# Fitting an antibody to a Streptomyces DUF1918 protein

The surface this antibody Fv covers on its target, a Streptomyces DUF1918 domain-containing protein, has three parts: a glycine-rich loop, a second loop carrying charged side chains, and a neighbouring face of strands.

Target sequence: MGQLIAVDRGDGTGCYYAVDTTTRQAVGEVIPSDVHRGHYRAGVYHPSRGVMFVKVSGSSESLVDLTQAGTENFTTVQEALAAISRNRPR

Starting binder: VH: QVQLVQSGAEVKKPGASVKVSCKASGYKFLGSSAHWVRQAPGQGLEWMGRIIANSGETKYAPRLQDRVTMTRDTSTSTVYMELSSLRSEDTAVYYCARVLLRGSKVEYVWGQGTTVTVSS VL: DVVMTQSPLSLPVTLGQPASISCKSSQSLQNIIDINLLNWFQQRPGQSPRRLIYKASNRFSGVPDRFSGSGSGTDFTLKISRVEAEDVGVYYCMQTLQTPYTFGQGTRLEIK

Computed backbone of the complex, before any changes:
């Protein structure tokens, strides 16, 4: 698994692909929150579950299939990328 | 239903400024971006710039960057485009186009356009 | 700036017949993951533009399947399989690979 970079989705949304630099594949998305100003969601591509969101609960992270409380806690694109990297399916 | 309503038509003299508003109704306004595109009479479309409503980050077309300012007011779901030092070639219809995020869903909406006429 | 060149600029078409519009870019529109960042818009008379196609070949929701986009790199095509009266208007390609985003000159489609 390589380092992740943010690549503009190019659809005018302000979303980014999270791209693995080794494979040149998108493994997730960084999505601006529609609820929390200056915050982002971290979307992870799951091979059997589709797009999953990183939910933060206390000191732990989990993948959930719906946007909800705890999925919009990242304050920078880089924090969201790191969350995607930590939660990539093996 | 989400609708974008832009402010009314404006007639300006060369050297003046114009500020066009674009208000969204029917949604909460945090996860969107707004693009401004203008169209001179009988001409094609020109992208002017965009603002990310979430962060306030802007990008402007280099031809306009010294004269254009885009701002937002998240409490009223409104974005603004201000163009200064107006010239006759700035006569155009000015469109706002907003990309709205609702959780994982994306919706694309265009305003009705605002005619700005610059004449001496 | 990326220059976008459309042809033809004027396209008279008989109802029910196909239409094809070309768009060429001055540089490749592929990003690092080989996605072509090319869009097609329709502007009906007296109306605001609407987006038809994104990423060269994907239709937006609500766009009829008679519209299709194809192409890669620098050469792109919008096709309408059977032109209907409601298709009258001006069609624009637009690149979103890099700012400033740029449009083609437009193709005016009319029923002859």
């Amino acid at each position: 698994m390589g380092q992740l970079i943010a690549v503009d989705r190019g659809d005018g949304t302000g979303c980014y692909y999270a791209v693995d630099t080794t494979t040149r594949q998108a493994v997730g998305e960084v999505i601006p929150s529609d609820v929390h100003r200056g915050h982002y969601r971290a979307g992870v591509y799951h091979p059997s579950r589709g797009v999953m969101f990183v939910k933060v609960s206390g000191s732990s992270e989990s993948l959930v299939d719906l946007t909800q409380a705890g999925t919009e806690n990242f304050t920078t694109v880089q924090e969201a990328l790191a969350a995607i990297s930590r939660n990539r399916p093996r | 239903q989400v609708q974008l309503v832009q402010s009314g038509a404006e007639v300006k003299k060369p050297g003046a400024s114009v500020k066009v508003s674009c208000k969204a109704s029917g949604y909460k306004f945090l996860g969107s971006s707004a693009h401004w595109v203008r169209q001179a009479p009988g001409q094609g479309l020109e992208w002017m710039g965009r603002i990310i409503a979430n962060s306030g980050e802007t990008k402007y077309a280099p031809r306009l960057q010294d004269r254009v300012t885009m701002t937002r007011d998240t409490s009223t779901s409104t974005v603004y485009m201000e163009l200064s030092s107006l010239r006759s070639e700035d006569t155009a219809v000015y469109y706002c186009a907003r990309v709205l995020l609702r959780g994982s869903k994306v919706e694309y909406v265009w305003g009705q356009g605002t005619t700005v006429t610059v004449s001496s | 700036d990326v220059v976008m060149t459309q042809s033809p600029l004027s396209l008279p078409v008989t109802l029910g017949q196909p239409a094809s519009i070309s768009c060429k870019s001055s540089q490749s529109l592929q990003n690092i993951i080989d996605i072509n960042l090319l869009n097609w818009f329709q502007q009906r008379p007296g109306q605001s533009p609407r987006r038809l196609i994104y990423k060269a070949s994907n239709r937006f929701s609500g766009v009829p399947d008679r519209f299709s986009g194809s192409g890669s790199g620098t050469d792109f095509t919008l096709k309408i399989s059977r032109v209907e009266a409601e298709d009258v208007g001006v069609y624009y390609c637009m690149q979103t690979l890099q700012t400033p985003y740029t449009f083609g000159q437009g193709t005016r489609l009319e029923i002859k």

Every structure and binding effect here is a computed prediction, not a measurement. Numbering runs sequentially along each chain, and each round edits the parent sequence, the best design so far.

## The heavy-chain CDR3 and light-chain CDR1

Round 1. Heavy-chain L101 rests against target T13, C15 and P32. Is L101V something I'd regret ordering?

Result: Not really; predicted binding is about unchanged, and the parent sequence stays. Valine keeps only target T13, suggesting that leucine's other contacts are dispensable.

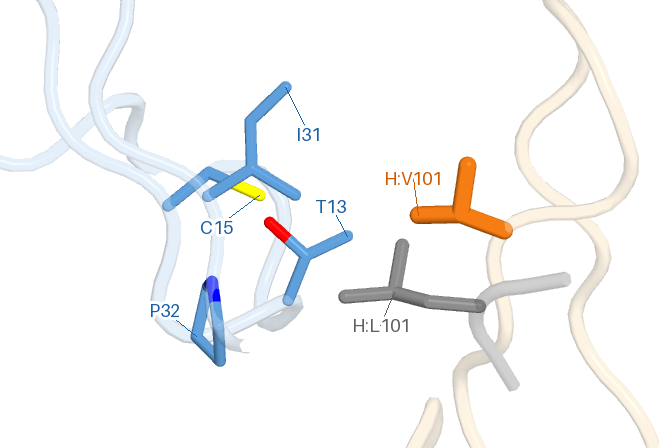
Heavy-chain L101V beside target T13, C15 and P32, with the old side chain gray, the new one orange and target residues blue. In every panel, a dashed line is a polar contact in that particular model; the text follows the consensus of the predictions, so the two can differ.

Round 2. Light-chain I32 touches target V7 and hydrogen-bonds through its backbone to R24, while light-chain I33 lies against target Y17, V19 and Q25. Is I32E/I33W an upgrade?

Result: No, it's a large predicted downgrade, with no reliable bound arrangement. Added charge, bulk or both may suit this partly hydrophobic patch poorly.

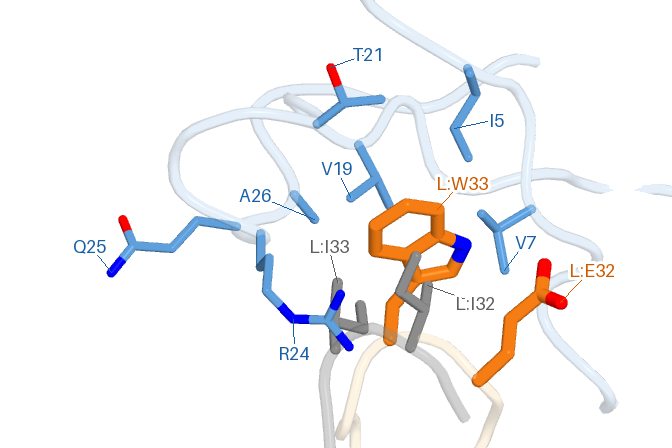
Light-chain I32E/I33W near target V7, V19, R24 and Q25.

Round 3. Heavy-chain G31 and R102 graze target D34, and light-chain I32 meets target V7 and R24. How does heavy-chain G31D/R102D with light-chain I32T affect recognition?

Result: Modelled recognition suffers badly, and the binder's placement becomes uncertain. The aspartates may repel target D34, though no edit is tested alone.

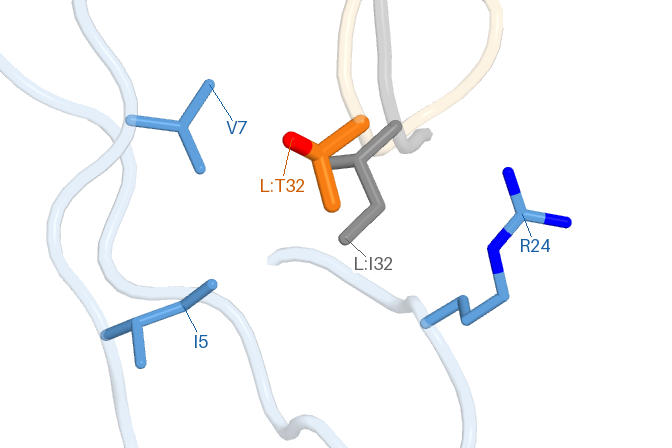
Light-chain I32T beside target I5, V7 and R24.

Round 4. Heavy-chain Y108 hydrogen-bonds to the target D11 backbone, while light-chain I32 and L37 touch target V7 and G10, respectively. Would I regret ordering heavy-chain Y108K with light-chain I32K/L37D?

Result: Probably; predicted binding gets far worse, and no convincing complex emerges. Partly burying the new charges could be the cost.

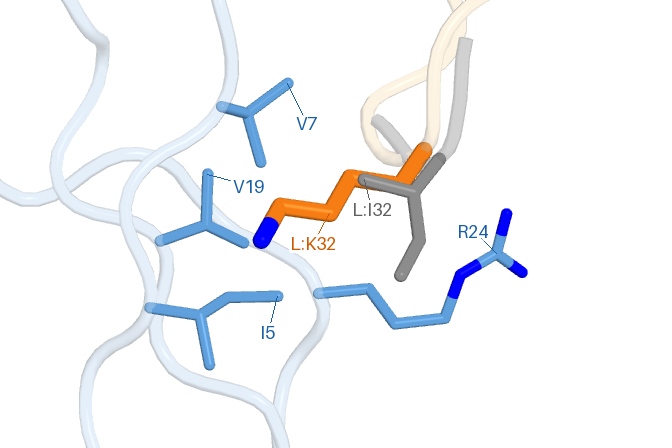
Light-chain I32K, overlaid on the parent's pose, near target V7, V19 and R24.

## Around the glycine-rich loop

Round 5. Heavy-chain L30 covers target D34, V35 and R37, and heavy-chain S33 hydrogen-bonds to the target G12 backbone. Does L30N/S33Y improve on the parent sequence?

Result: No, it's a predicted downgrade. Tyrosine reaches target T13, G14 and P32, and asparagine bonds backbone to backbone with target D34. These gains apparently fail to repay the lost packing and serine bond.

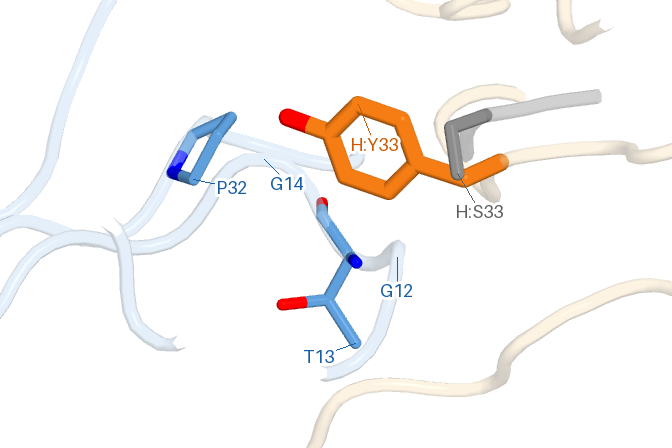
Heavy-chain S33Y among target G12, T13, G14 and P32.

Round 6. Heavy-chain H35 also hydrogen-bonds to the target G12 backbone. What does H35A do to recognition?

Result: Predicted recognition improves, and the edit joins the parent sequence. Alanine makes no lasting contact, and heavy-chain Y108 loses its bond to target D11, so the contacts don't explain the gain.

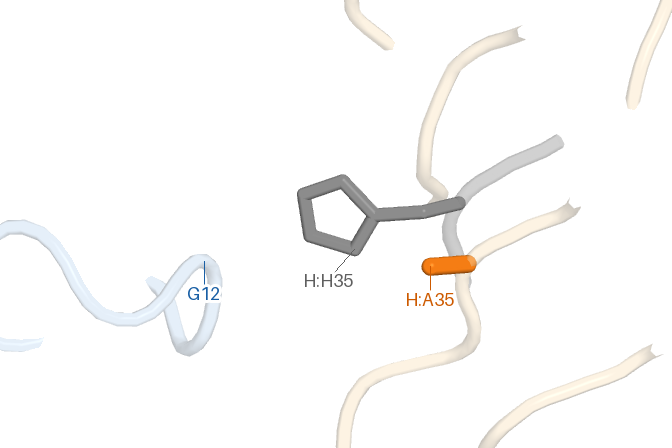
Heavy-chain H35A beside target G12.

## The strand face and neighbouring loops

Round 7. Light-chain I35 leans on target Y17. Is I35E an order I'd regret?

Result: Not really; computed binding hardly moves, and the edit isn't kept. Glutamate still lies against target Y17 and adds a hydrogen bond to it, which may offset the cost of bringing in a charge.

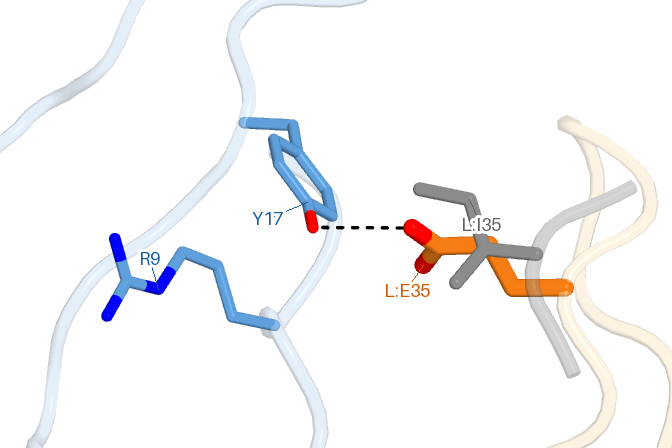
Light-chain I35E near target R9 and Y17.

Round 8. Heavy-chain N54 hydrogen-bonds to the backbone of target S33, H36 and G38. Heavy-chain V99 touches target T13, and light-chain K55 bonds to target Y17. Is heavy-chain N54D/V99H with light-chain K55I an upgrade?

Result: No, it's a steep predicted downgrade, without a dependable bound structure. Disrupted hydrogen bonding or crowding could be responsible.

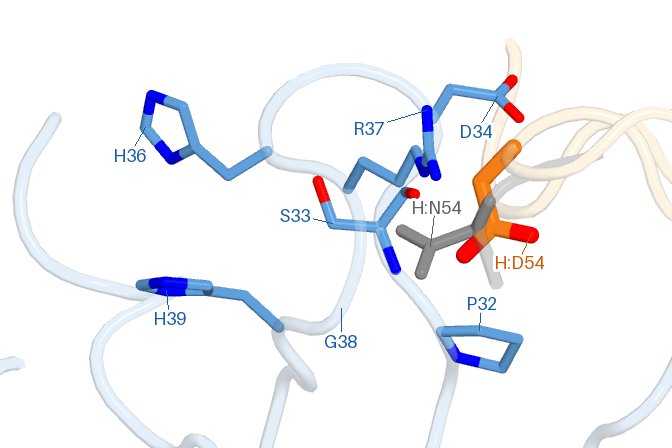
Heavy-chain N54D beside target S33, H36, R37 and G38.

Round 9. Heavy-chain L101 contacts target T13 and C15, while light-chain I33 and I35 both meet target Y17. How does recognition respond to heavy-chain L101S with light-chain I33S/I35L?

Result: Predicted recognition suffers greatly, and the binder can't be placed reliably. One possibility is that serine at light-chain 33 is too small and polar to cover the strands.

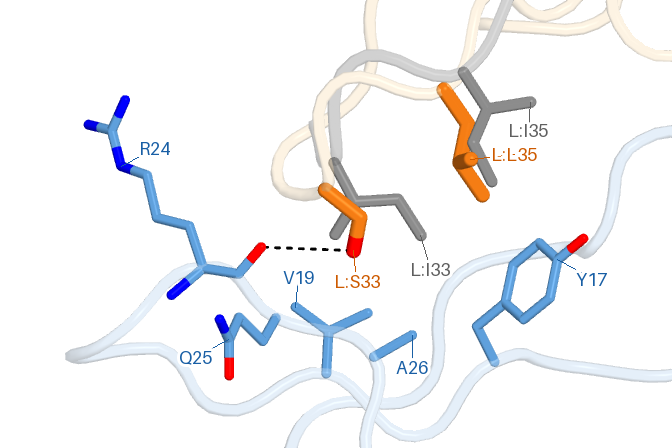
Light-chain I33S/I35L near target Y17, V19 and Q25.

## Across both target loops

Round 10. Heavy-chain L101 sits against target T13 and C15, while light-chain Y101 only brushes target G10 and G12. Would I regret ordering heavy-chain L101R with light-chain Y101R?

Result: No, predicted binding improves, and both edits carry forward. The heavy-chain arginine keeps target T13 and hydrogen-bonds to the P32 backbone, despite the nearby positive charge of target R41. The light-chain arginine forms a salt bridge with target D8, and heavy-chain Y108 regains its bond to target D11. These polar links probably help, though neither edit can claim the credit alone.

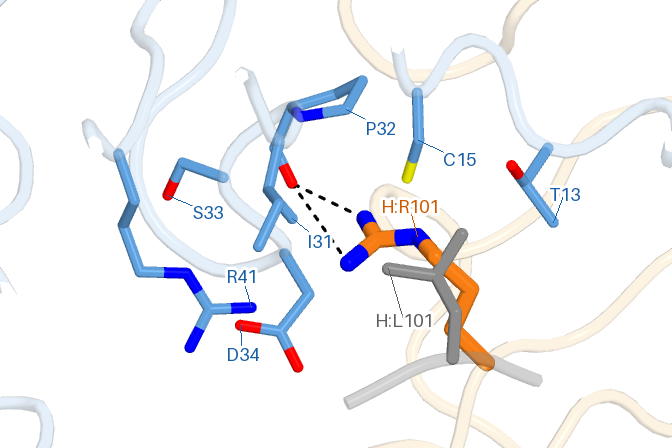
Heavy-chain L101R among target T13, P32 and R41.

Round 11. Heavy-chain N54 now bonds to the backbone of target S33, H36, G38 and H39. Is N54D alone an upgrade?

Result: No, it's a major computed downgrade. Aspartate only skims the loop, and heavy-chain L30 loses its packing there too. Asparagine's side chain can donate hydrogen bonds to backbone carbonyls, whereas charged aspartate cannot and probably repels them.

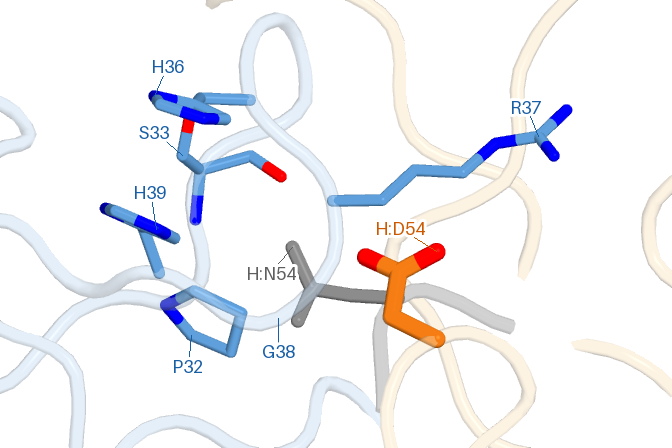
Heavy-chain N54D near target P32, S33, G38 and H39.

Round 12. Heavy-chain R101 bonds to target P32 and, like heavy-chain V106, touches target T13. Light-chain R101 pairs with target D8. What happens to recognition with heavy-chain R101I/V106L and light-chain R101Y?

Result: Modelled recognition suffers severely. Isoleucine meets target D34 instead, leucine scarcely reaches target T13, and the salt bridge disappears. Heavy-chain L30 also loses its packing, suggesting a wider shift in the fit.

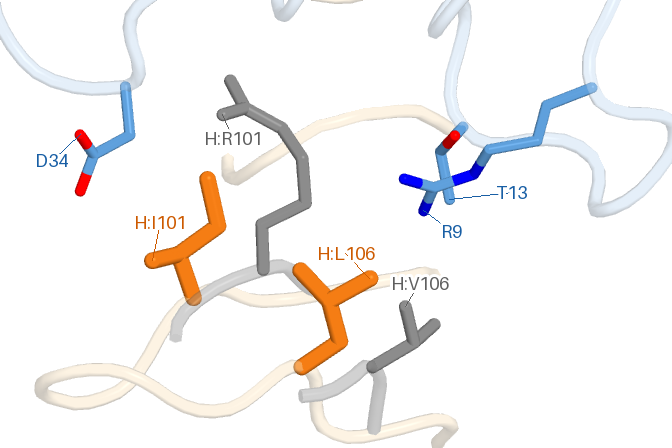
Heavy-chain R101I/V106L near target R9, T13 and D34, with the old binder overlaid on the new pose.

Round 13. Heavy-chain Y108 hydrogen-bonds to the target D11 backbone. Is Y108F something I'd regret ordering?

Result: Probably; expected binding gets worse. Phenylalanine lacks the hydroxyl and holds no steady contact. The bond seems useful in this parent sequence, although round 6 improved while losing it.

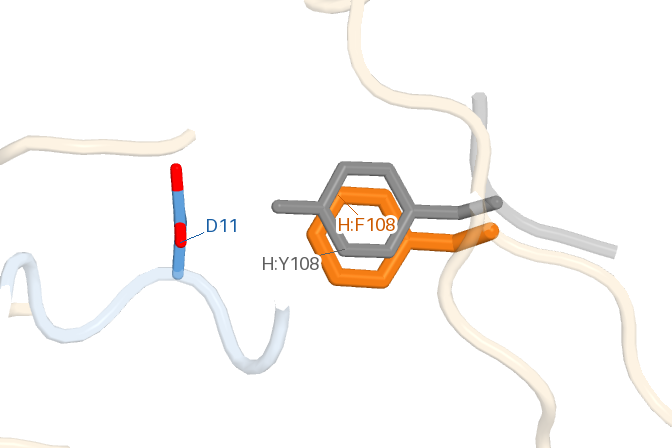
Heavy-chain Y108F beside target D11.

Round 14. Heavy-chain S33 bonds to target G12, heavy-chain N54 to the second loop's backbone, and light-chain I33 covers target Y17, V19 and Q25. Is heavy-chain S33A/N54S with light-chain I33L an upgrade?

Result: Yes, it's a predicted upgrade, and all three edits are kept. Alanine gives up the target G12 bond, serine retains bonds to target S33 and G38, and leucine adds target A26. Heavy-chain I52 also gains contact with target P32. Better packing may outweigh the lost hydrogen bonds, but the edits' contributions can't be separated.

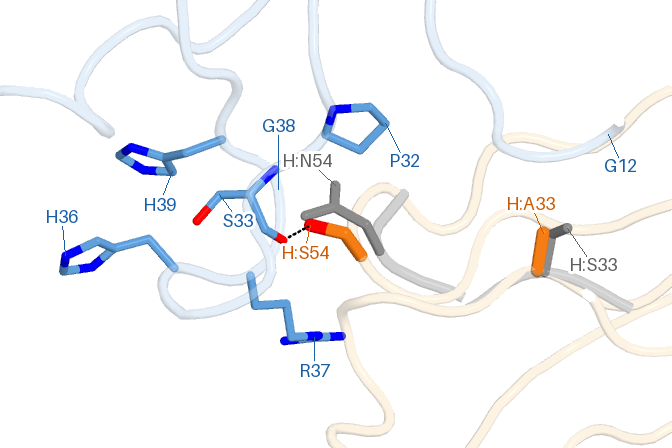
Heavy-chain S33A/N54S near target G12, S33 and G38.

Round 15. Heavy-chain V106 touches target T13, while heavy-chain Y108 both rests on and bonds to target D11. How does V106I/Y108L affect recognition?

Result: Predicted recognition suffers sharply. Isoleucine keeps target T13, but leucine makes no stable contact, and heavy-chain K28 loses a salt bridge to target D34. As in round 13, removing the tyrosine probably contributes.

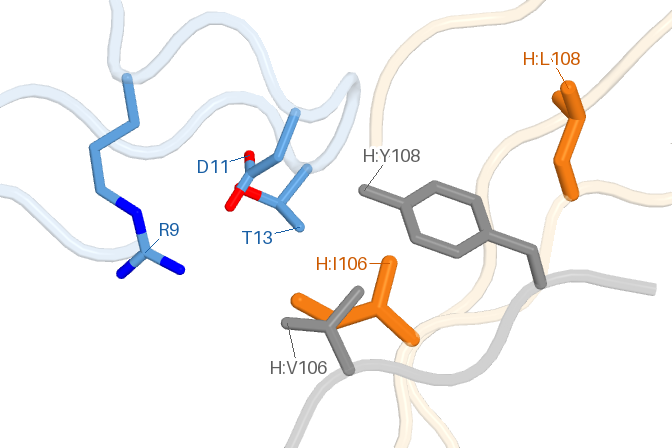
Heavy-chain V106I/Y108L near target R9, D11 and T13.

## The whole interface

The best design comes from round 14 and is predicted to bind far better than the start. It carries heavy-chain S33A/H35A/N54S/L101R and light-chain I33L/Y101R.

Final binder: VH: QVQLVQSGAEVKKPGASVKVSCKASGYKFLGSAAAWVRQAPGQGLEWMGRIIASSGETKYAPRLQDRVTMTRDTSTSTVYMELSSLRSEDTAVYYCARVLRRGSKVEYVWGQGTTVTVSS VL: DVVMTQSPLSLPVTLGQPASISCKSSQSLQNILDINLLNWFQQRPGQSPRRLIYKASNRFSGVPDRFSGSGSGTDFTLKISRVEAEDVGVYYCMQTLQTPRTFGQGTRLEIK

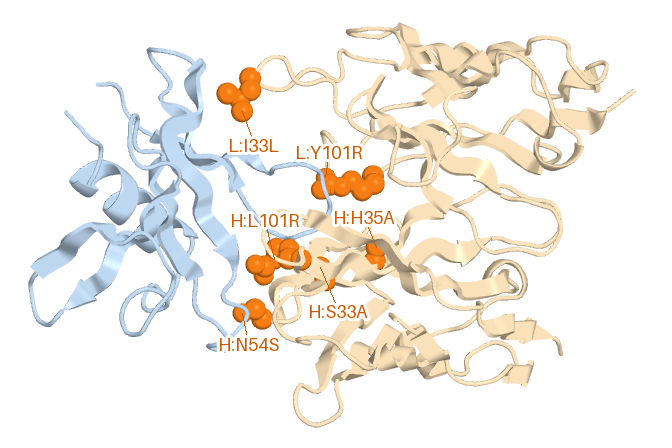
The final complex, with the target pale blue, the binder pale orange and side chains changed from the start as orange spheres.

At the glycine-rich loop, the predictions favor tyrosine at heavy-chain 108 for the target D11 backbone, and alanine over histidine at heavy-chain 35. Valines remain at heavy-chain 99 and 106, against target T13. Arginines at position 101 of both chains are favored as a pair, reaching target P32 and D8.

At the second loop, the favored designs keep hydrophobic heavy-chain L30 and a neutral hydrogen-bond donor, serine or asparagine, at heavy-chain 54. On the strands, they keep medium-sized aliphatic side chains at light-chain 32 and 33, while light-chain 35 tolerates glutamate.

The predictions argue most directly against aspartate at heavy-chain 54 and against losing the heavy-chain Y108 hydroxyl. Polar or charged residues at light-chain 32, and tryptophan or serine at light-chain 33, also look risky, though that evidence comes only from combined edits.